# Mutating a minibinder against a Streptomyces cupin

The target is a cupin domain-containing protein from Streptomyces. Its binding site combines strands, loops and a helical patch, presenting both hydrophobic and charged side chains to an 80-residue minibinder.

Target sequence: MAPTPRPGVLALLTELTGDLPPDRAGALWRLAEESRQLDANVVRLPAGGRIAGHVEPDLDVLLYVAEGGGVLELEGRPQDVVAGSVVWLPRGSRRALRAGPEGLVQLSVHRRRPGLAIKTAAATAEGGEAACLLDRVCTECGRLAAESDARYCSRCGEELPGR

Starting binder: GLYYRRDGNTLSIKYDEKSDEIVQTIRYYIIETIYESPDIRHYIVDSNYGILNLIIRSENIINLYSPETKLLSTLRRIKQ

In silico complex, binder last:
């Protein structure tokens, strides 16, 4: 687990994106402070990448497009977004997002979501099968190792957690 | 155990396969594909419980891993 971030500048978005492979997608950064009242995430969509249509019933979301652009569909109505766009997504609205040819990097901020804890207590009681699966998930890239006895992630070379 | 029914991008979770009580509903959308094959699919999702690893192990079994809570859940599919 990473240490609790100190107050102040937590990240530079240009650094989060500067050395990534062209096709890298997904979560680049997450606010990890333990007592936080907000969630914040930096997410990259590669060219043509999509976030499928969905409704967020509980949370208002403020979204900032840091790089690239694409098309936001809000309540079925498309609108262009570009770097520098500040987007208001009220709770209950249906939204979808499609990255353009340059891809898209977004920062989203909303009220803290609850952790998935109730299932975690039951999963801890389940024990060994869950532990074996986690032993094959790379902590750097999240890739499941193809071999049950692998010691290293074939994608990034990091040593797998256990065995 | 834990049991799930998936309807689109919603997982409904029960402790008892035969119960009508849904103890947790997870709404999610995929933000990254880590691995995809006919047998195993691994996604990073944003959800109403934050960022999760969604791992589809078979037609009937999924794993959910929360990086925030460091806990893994194994869910079995509810028969239709």

Every structure here is computed, and every verdict on binding is a prediction drawn from a modeled interface, not a measurement. Each candidate adds one mutation to the incumbent, the best design so far, and is compared with it.

## 1. N63T

Does N63T undermine what the starting design already does well?

Yes, predicted binding weakens. Binder Asn63, on strand 6, only grazes target Leu133, yet the threonine variant has no reliable bound pose. So marginal a contact does not explain the loss. The starting design stays.

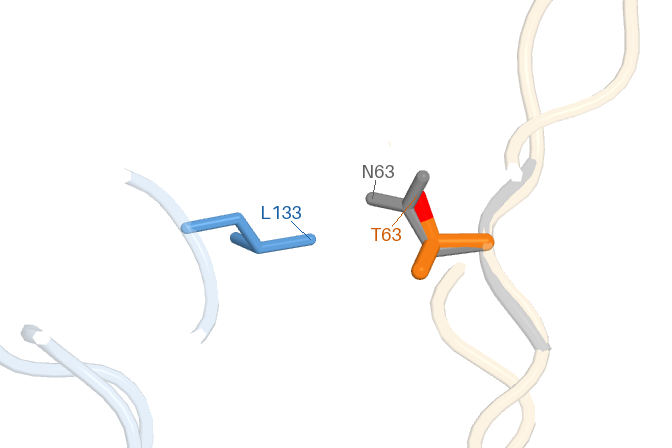
N63T is overlaid on the earlier pose near target Leu133, with the old side chain gray, the new one orange and the target blue. Here and below, any dashes link polar atoms that lie close in one sampled model; a bond that most other predictions lack is treated as absent in the text.

## 2. N48Q

If N48Q were the only difference from the incumbent, would binding remain the same?

No, it is predicted to decrease. Binder Asn48 sits in a loop, brushing target Arg113 and Pro114. Glutamine keeps the amide but adds a methylene, and the binder's placement becomes uncertain. The loop may have little tolerance for extra length, and Asn48 stays.

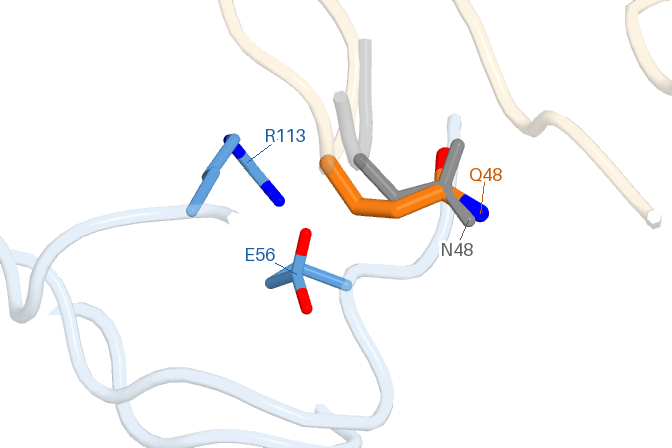
N48Q is overlaid on the earlier pose near target Glu56 and Arg113.

## 3. N48W

Would N48W hurt the binder's grip on the target?

Yes, the modeled grip weakens. A bulky indole replaces the small amide beside target Arg113 and Pro114, and no dependable pose emerges. Extra hydrophobic surface apparently offers no benefit in this loop, so the mutation is dropped.

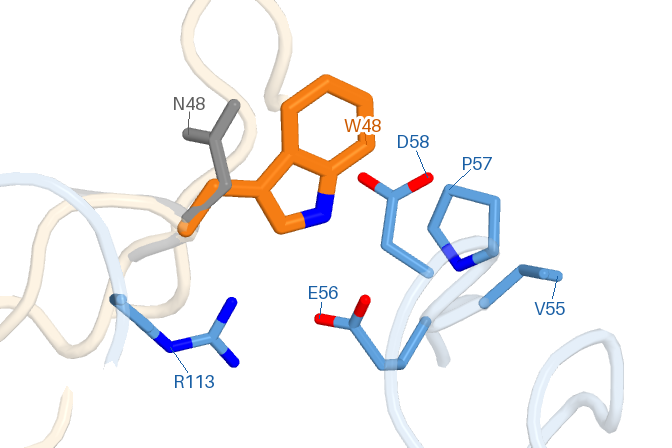
N48W is overlaid on the earlier pose near target Val55 through Asp58 and Arg113.

## 4. N48Y

Is N48Y a gain, a loss or neutral for binding?

It is a predicted loss. Tyrosine offers a polar hydroxyl, but asparagine's light contacts again give way to an uncertain pose. All three replacements are larger than asparagine, suggesting that its size or backbone preferences matter. The incumbent stands.

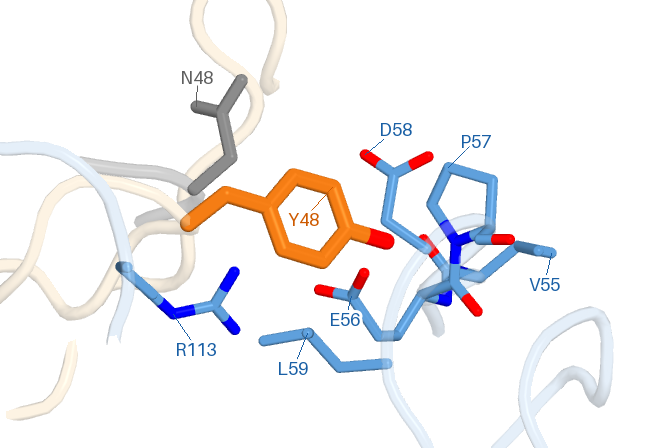
N48Y is overlaid on the earlier pose near target Val55 through Leu59 and Arg113.

## 5. Y15D

Does Y15D leave binding unchanged?

No, predicted binding goes up. Tyr15, in a binder loop, only skims target Ile118 and Lys119, whereas aspartate rests against target Thr120. Elsewhere, binder Ile51 meets target Asn41, and binder Ser66 and Leu71 reach target Leu116. A smaller, acidic side chain may settle more easily beside this lysine-bearing loop. Y15D is carried forward.

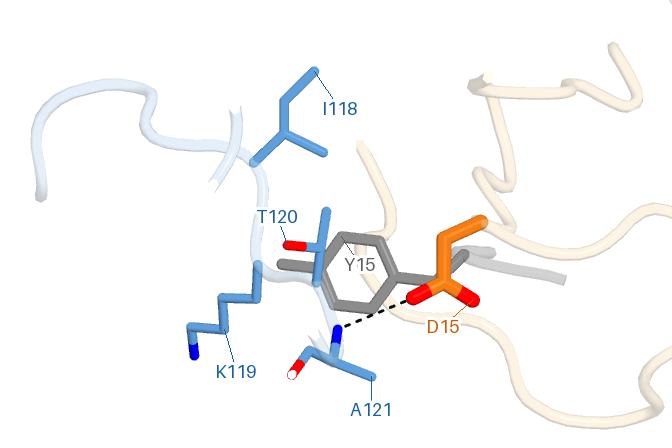
Y15D is shown with target Ile118, Lys119, Thr120 and Ala121.

## 6. E32Q

Does E32Q undermine what the incumbent does well?

Yes, predicted binding falls sharply. Binder Glu32, on strand 3, forms salt bridges with target Arg24, Arg143 and Arg155 and lies against target Ala25 and Gly26. Glutamine has nearly the same shape but no charge, and it yields no trustworthy pose. The negative charge is probably what this arginine cluster needs. Glu32 stays.

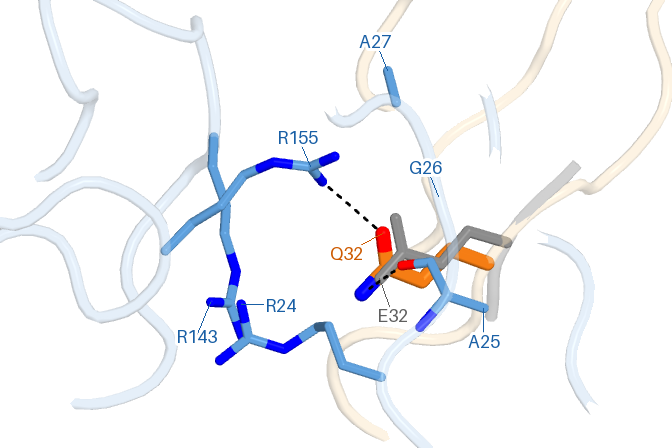
E32Q is shown with target Arg24 through Ala27, Arg143 and Arg155.

## 7. T69S

With T69S as the only change, would binding remain the same?

No, a large decrease is predicted. Thr69, in a binder loop, nestles against target Gly115 and Leu116 and hydrogen-bonds to the latter's backbone. Serine keeps the hydroxyl, yet the binder can no longer be placed with confidence. Threonine's methyl group may both fill space and orient that bond. Thr69 is retained.

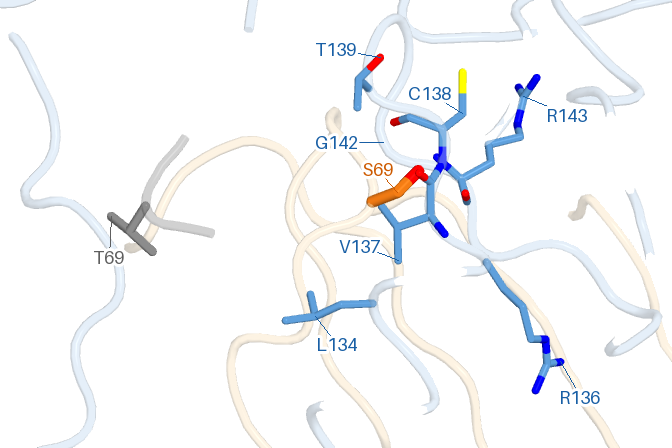
T69S is overlaid on the earlier pose, with target residues including Leu134, Arg136, Thr139 and Arg143.

## 8. S47E

Would S47E loosen the binder's grip?

Yes, the computed grip is far weaker. Binder Ser47, on strand 4, hydrogen-bonds through its backbone to target Arg113. Glutamate could in principle pair with that arginine, but the variant lacks a convincing pose. Crowding, or repulsion from target Glu56 and Asp58, may be responsible. Ser47 stays.

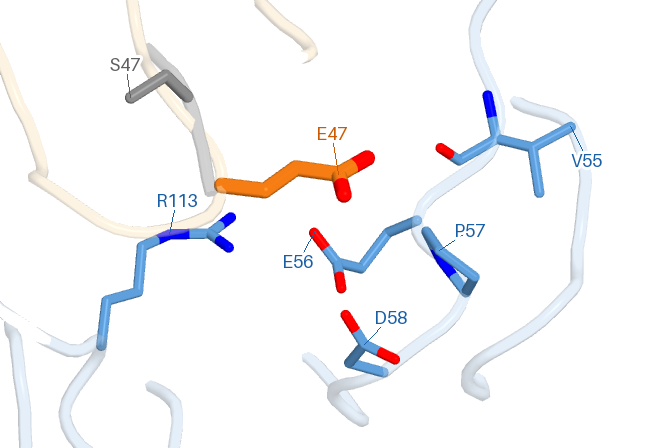
S47E is overlaid on the earlier pose near target Val55 through Asp58 and Arg113.

## 9. I31F

Does I31F count as a gain, a loss or neutral?

It counts as a large predicted loss. Binder Ile31, on strand 3, fits against target Ala27 and Val43, while phenylalanine leaves the pose in doubt. Both are hydrophobic, so shape is the likely problem: a rigid ring may not fit where a branched chain does. The incumbent keeps Ile31.

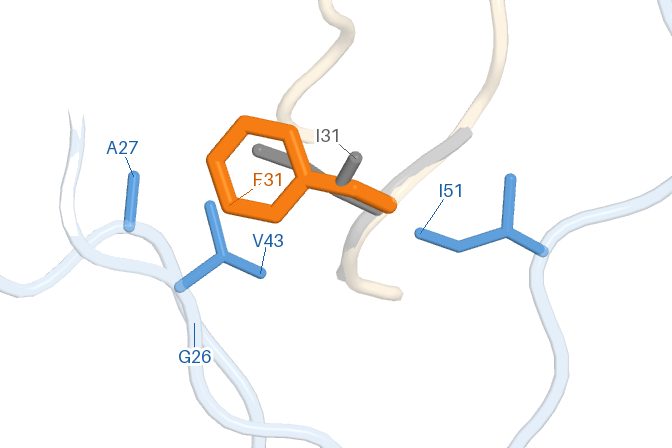
I31F is overlaid on the earlier pose near target Gly26, Ala27, Val43 and Ile51.

## 10. L75Q

Is binding unchanged by L75Q?

No, predicted binding drops steeply. Binder Leu75, on strand 7, has no lasting contact with the target, so contacts cannot explain why the glutamine variant lacks a reliable pose. The leucine may support the binder's own fold, and it is kept.

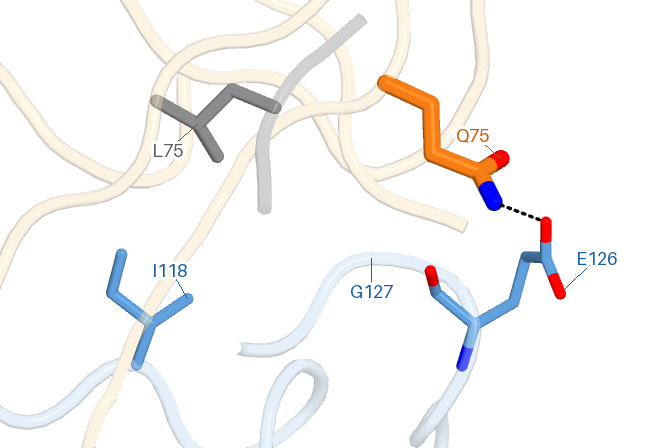
L75Q is shown with target Ile118, Glu126 and Gly127.

## 11. I44E

Does I44E undermine the incumbent's hold on the target?

No, it is predicted to build on it. Binder Ile44, on strand 4, makes no consistent target contact. Glutamate lies against target Ala27 and hydrogen-bonds to its backbone, which an isoleucine side chain cannot do. Binder Ile51 also reaches that alanine, although binder Glu68 loses its salt bridge to target Arg112. The new anchor seems to outweigh that cost, and I44E joins Y15D.

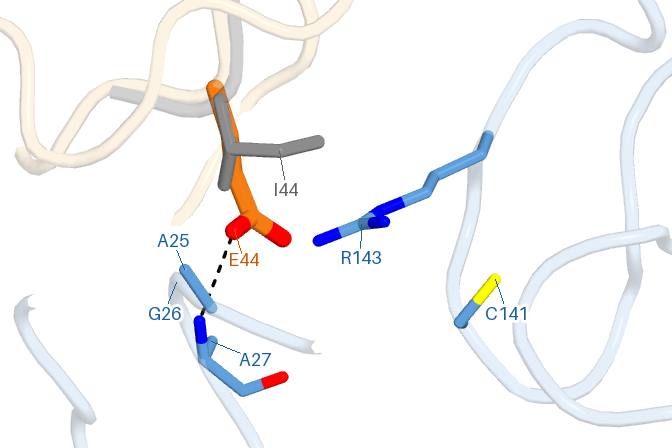
I44E is shown with target Ala25 through Ala27, Cys141 and Arg143.

## 12. S73Y

If only S73Y set a candidate apart from the incumbent, would binding stay the same?

No, it is predicted to increase. Binder Ser73, on strand 7, hardly reaches target Ile118. Tyrosine spreads across target Leu116, Ala117, Ile118 and Ala123 and hydrogen-bonds to the Ile118 backbone. A ring with a polar tip plausibly suits this hydrophobic loop and its accessible backbone.

Binder Gln24 also gains contact with target Leu116, and binder Glu44 forms a salt bridge with target Arg155. In exchange, binder Arg27 leaves target Pro57, and binder Leu64 and Ser66 leave target Leu116. S73Y is carried forward.

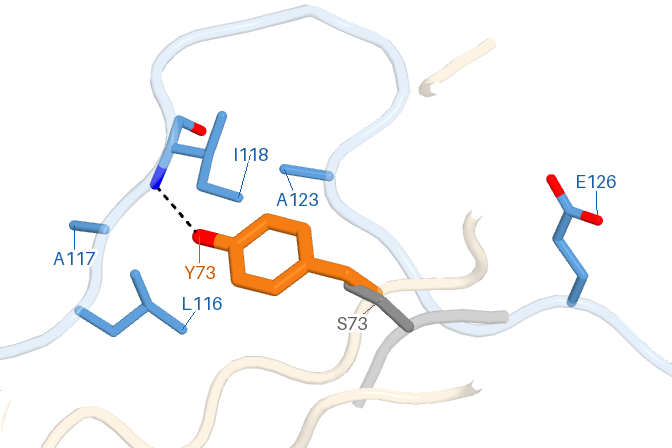
S73Y is shown with target Leu116 through Ile118, Ala123 and Glu126.

## 13. N53T

Would N53T hurt the binder's grip?

No, binding is expected to hold about steady. Binder Asn53, on strand 5, rests on target Gly142, while threonine only brushes target Gly142, Arg143 and Leu144. Binder Arg27 regains target Pro57, perhaps offsetting the looser contact. The mutation is not adopted.

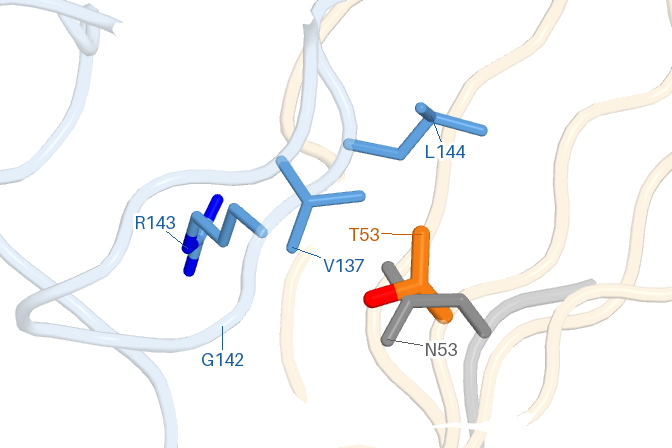
N53T is shown with target Val137, Gly142, Arg143 and Leu144.

## 14. Y49V

Is Y49V best described as a gain, a loss or neutral?

It is roughly neutral in the prediction. Tyr49, in a binder loop, covers target Pro114, Gly115 and Leu116. Valine keeps only the leucine contact but adds a backbone-to-backbone hydrogen bond there. Binder Leu64 and Ser66 return to that leucine as binder Ile26 leaves it. Binder Arg57 also loses target Ala130, and binder Tyr65 loses its hydrogen bond to target Thr139. The changes appear to cancel, and Tyr49 stays.

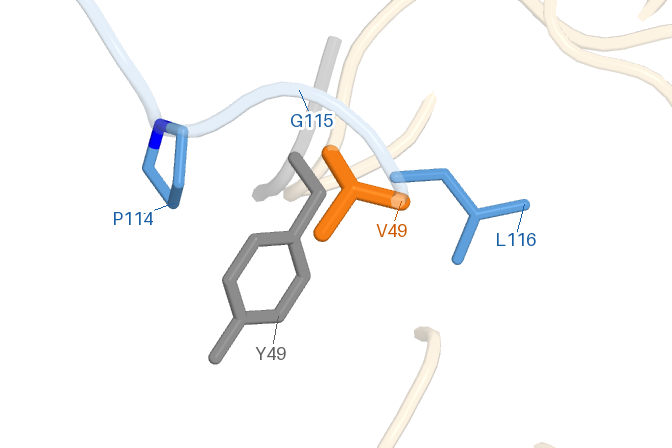
Y49V is shown with target Pro114, Gly115 and Leu116.

## 15. R57Y

Does R57Y leave binding unchanged?

Yes, predicted binding is about the same. Binder Arg57, on strand 5, touches target Ala130, whereas tyrosine hydrogen-bonds to the backbone of target Ala146. The pose shifts: binder Asn53 trades target Gly142 for packing and a hydrogen bond with target Leu144, binder Arg27 regains target Pro57, and binder Tyr65 loses its bond to target Thr139. With no clear net benefit, the incumbent remains.

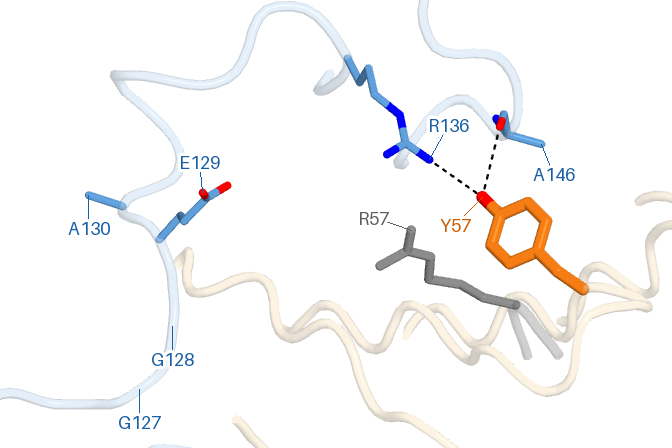
R57Y is shown with target Gly127 through Ala130, Arg136 and Ala146.

## 16. E44L

Does E44L undermine what the incumbent does well?

Yes, modeled binding is much weaker. Leucine gives up binder Glu44's hydrogen bond and packing with target Ala27 and its salt bridge to target Arg155, merely grazing target Gly142. The pose shifts, and binder Glu32, Ile51 and Asn53 lose packing contacts. New contacts from binder Leu64, Tyr65 and Glu68 apparently cannot compensate. Both leucine and isoleucine trail glutamate here, suggesting that its carboxylate matters. Glu44 stays.

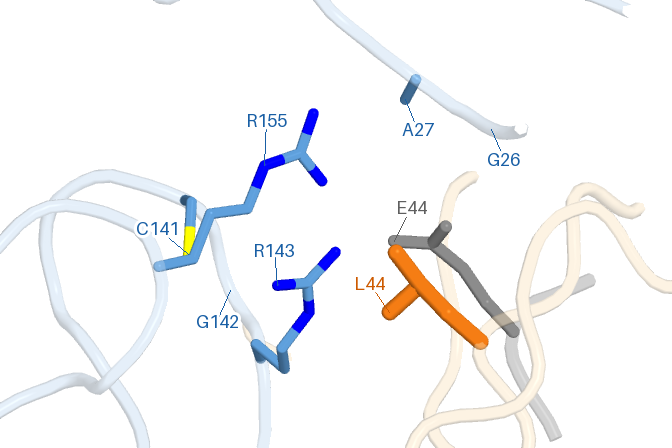
E44L is shown with target Gly26, Ala27, Cys141 through Arg143 and Arg155.

## What the target wants

The best design is candidate 12, which carries Y15D, I44E and S73Y and is predicted to bind far better than the start, with a confidently modeled interface.

Final binder: GLYYRRDGNTLSIKDDEKSDEIVQTIRYYIIETIYESPDIRHYEVDSNYGILNLIIRSENIINLYSPETKLLYTLRRIKQ

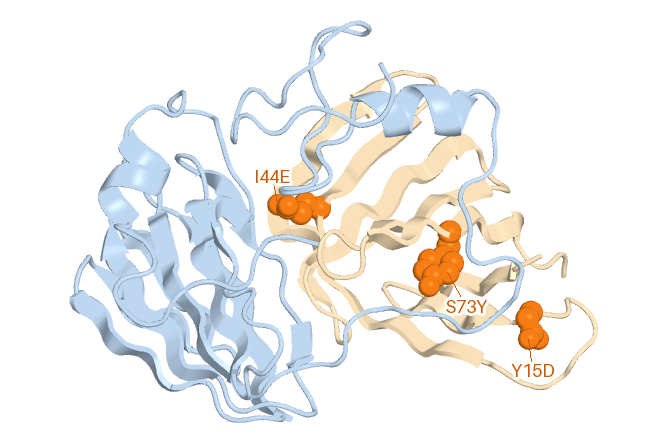
The final complex shows the target in pale blue and the binder in pale orange, with side chains that differ from the start as orange spheres.

The predictions favor covering the target loop around Leu116 and Ile118 with hydrophobic packing and hydrogen bonds to its backbone. Binder Thr69 and Tyr73 supply both, supported by Ile26, Leu52 and Tyr49. Nearby, binder position 15 favors aspartate over tyrosine, though it keeps no steady target contact in the final model.

They also favor glutamates at binder positions 32 and 44, facing target Arg143 and Arg155, and isoleucine over phenylalanine at 31. Binder positions 49, 53 and 57 are more forgiving, accepting valine, threonine and tyrosine respectively.

What the predictions disfavor in the binder is removing either of those glutamate charges, enlarging Asn48, placing glutamate at 47, trimming Thr69 to serine or replacing Leu75 with polar glutamine.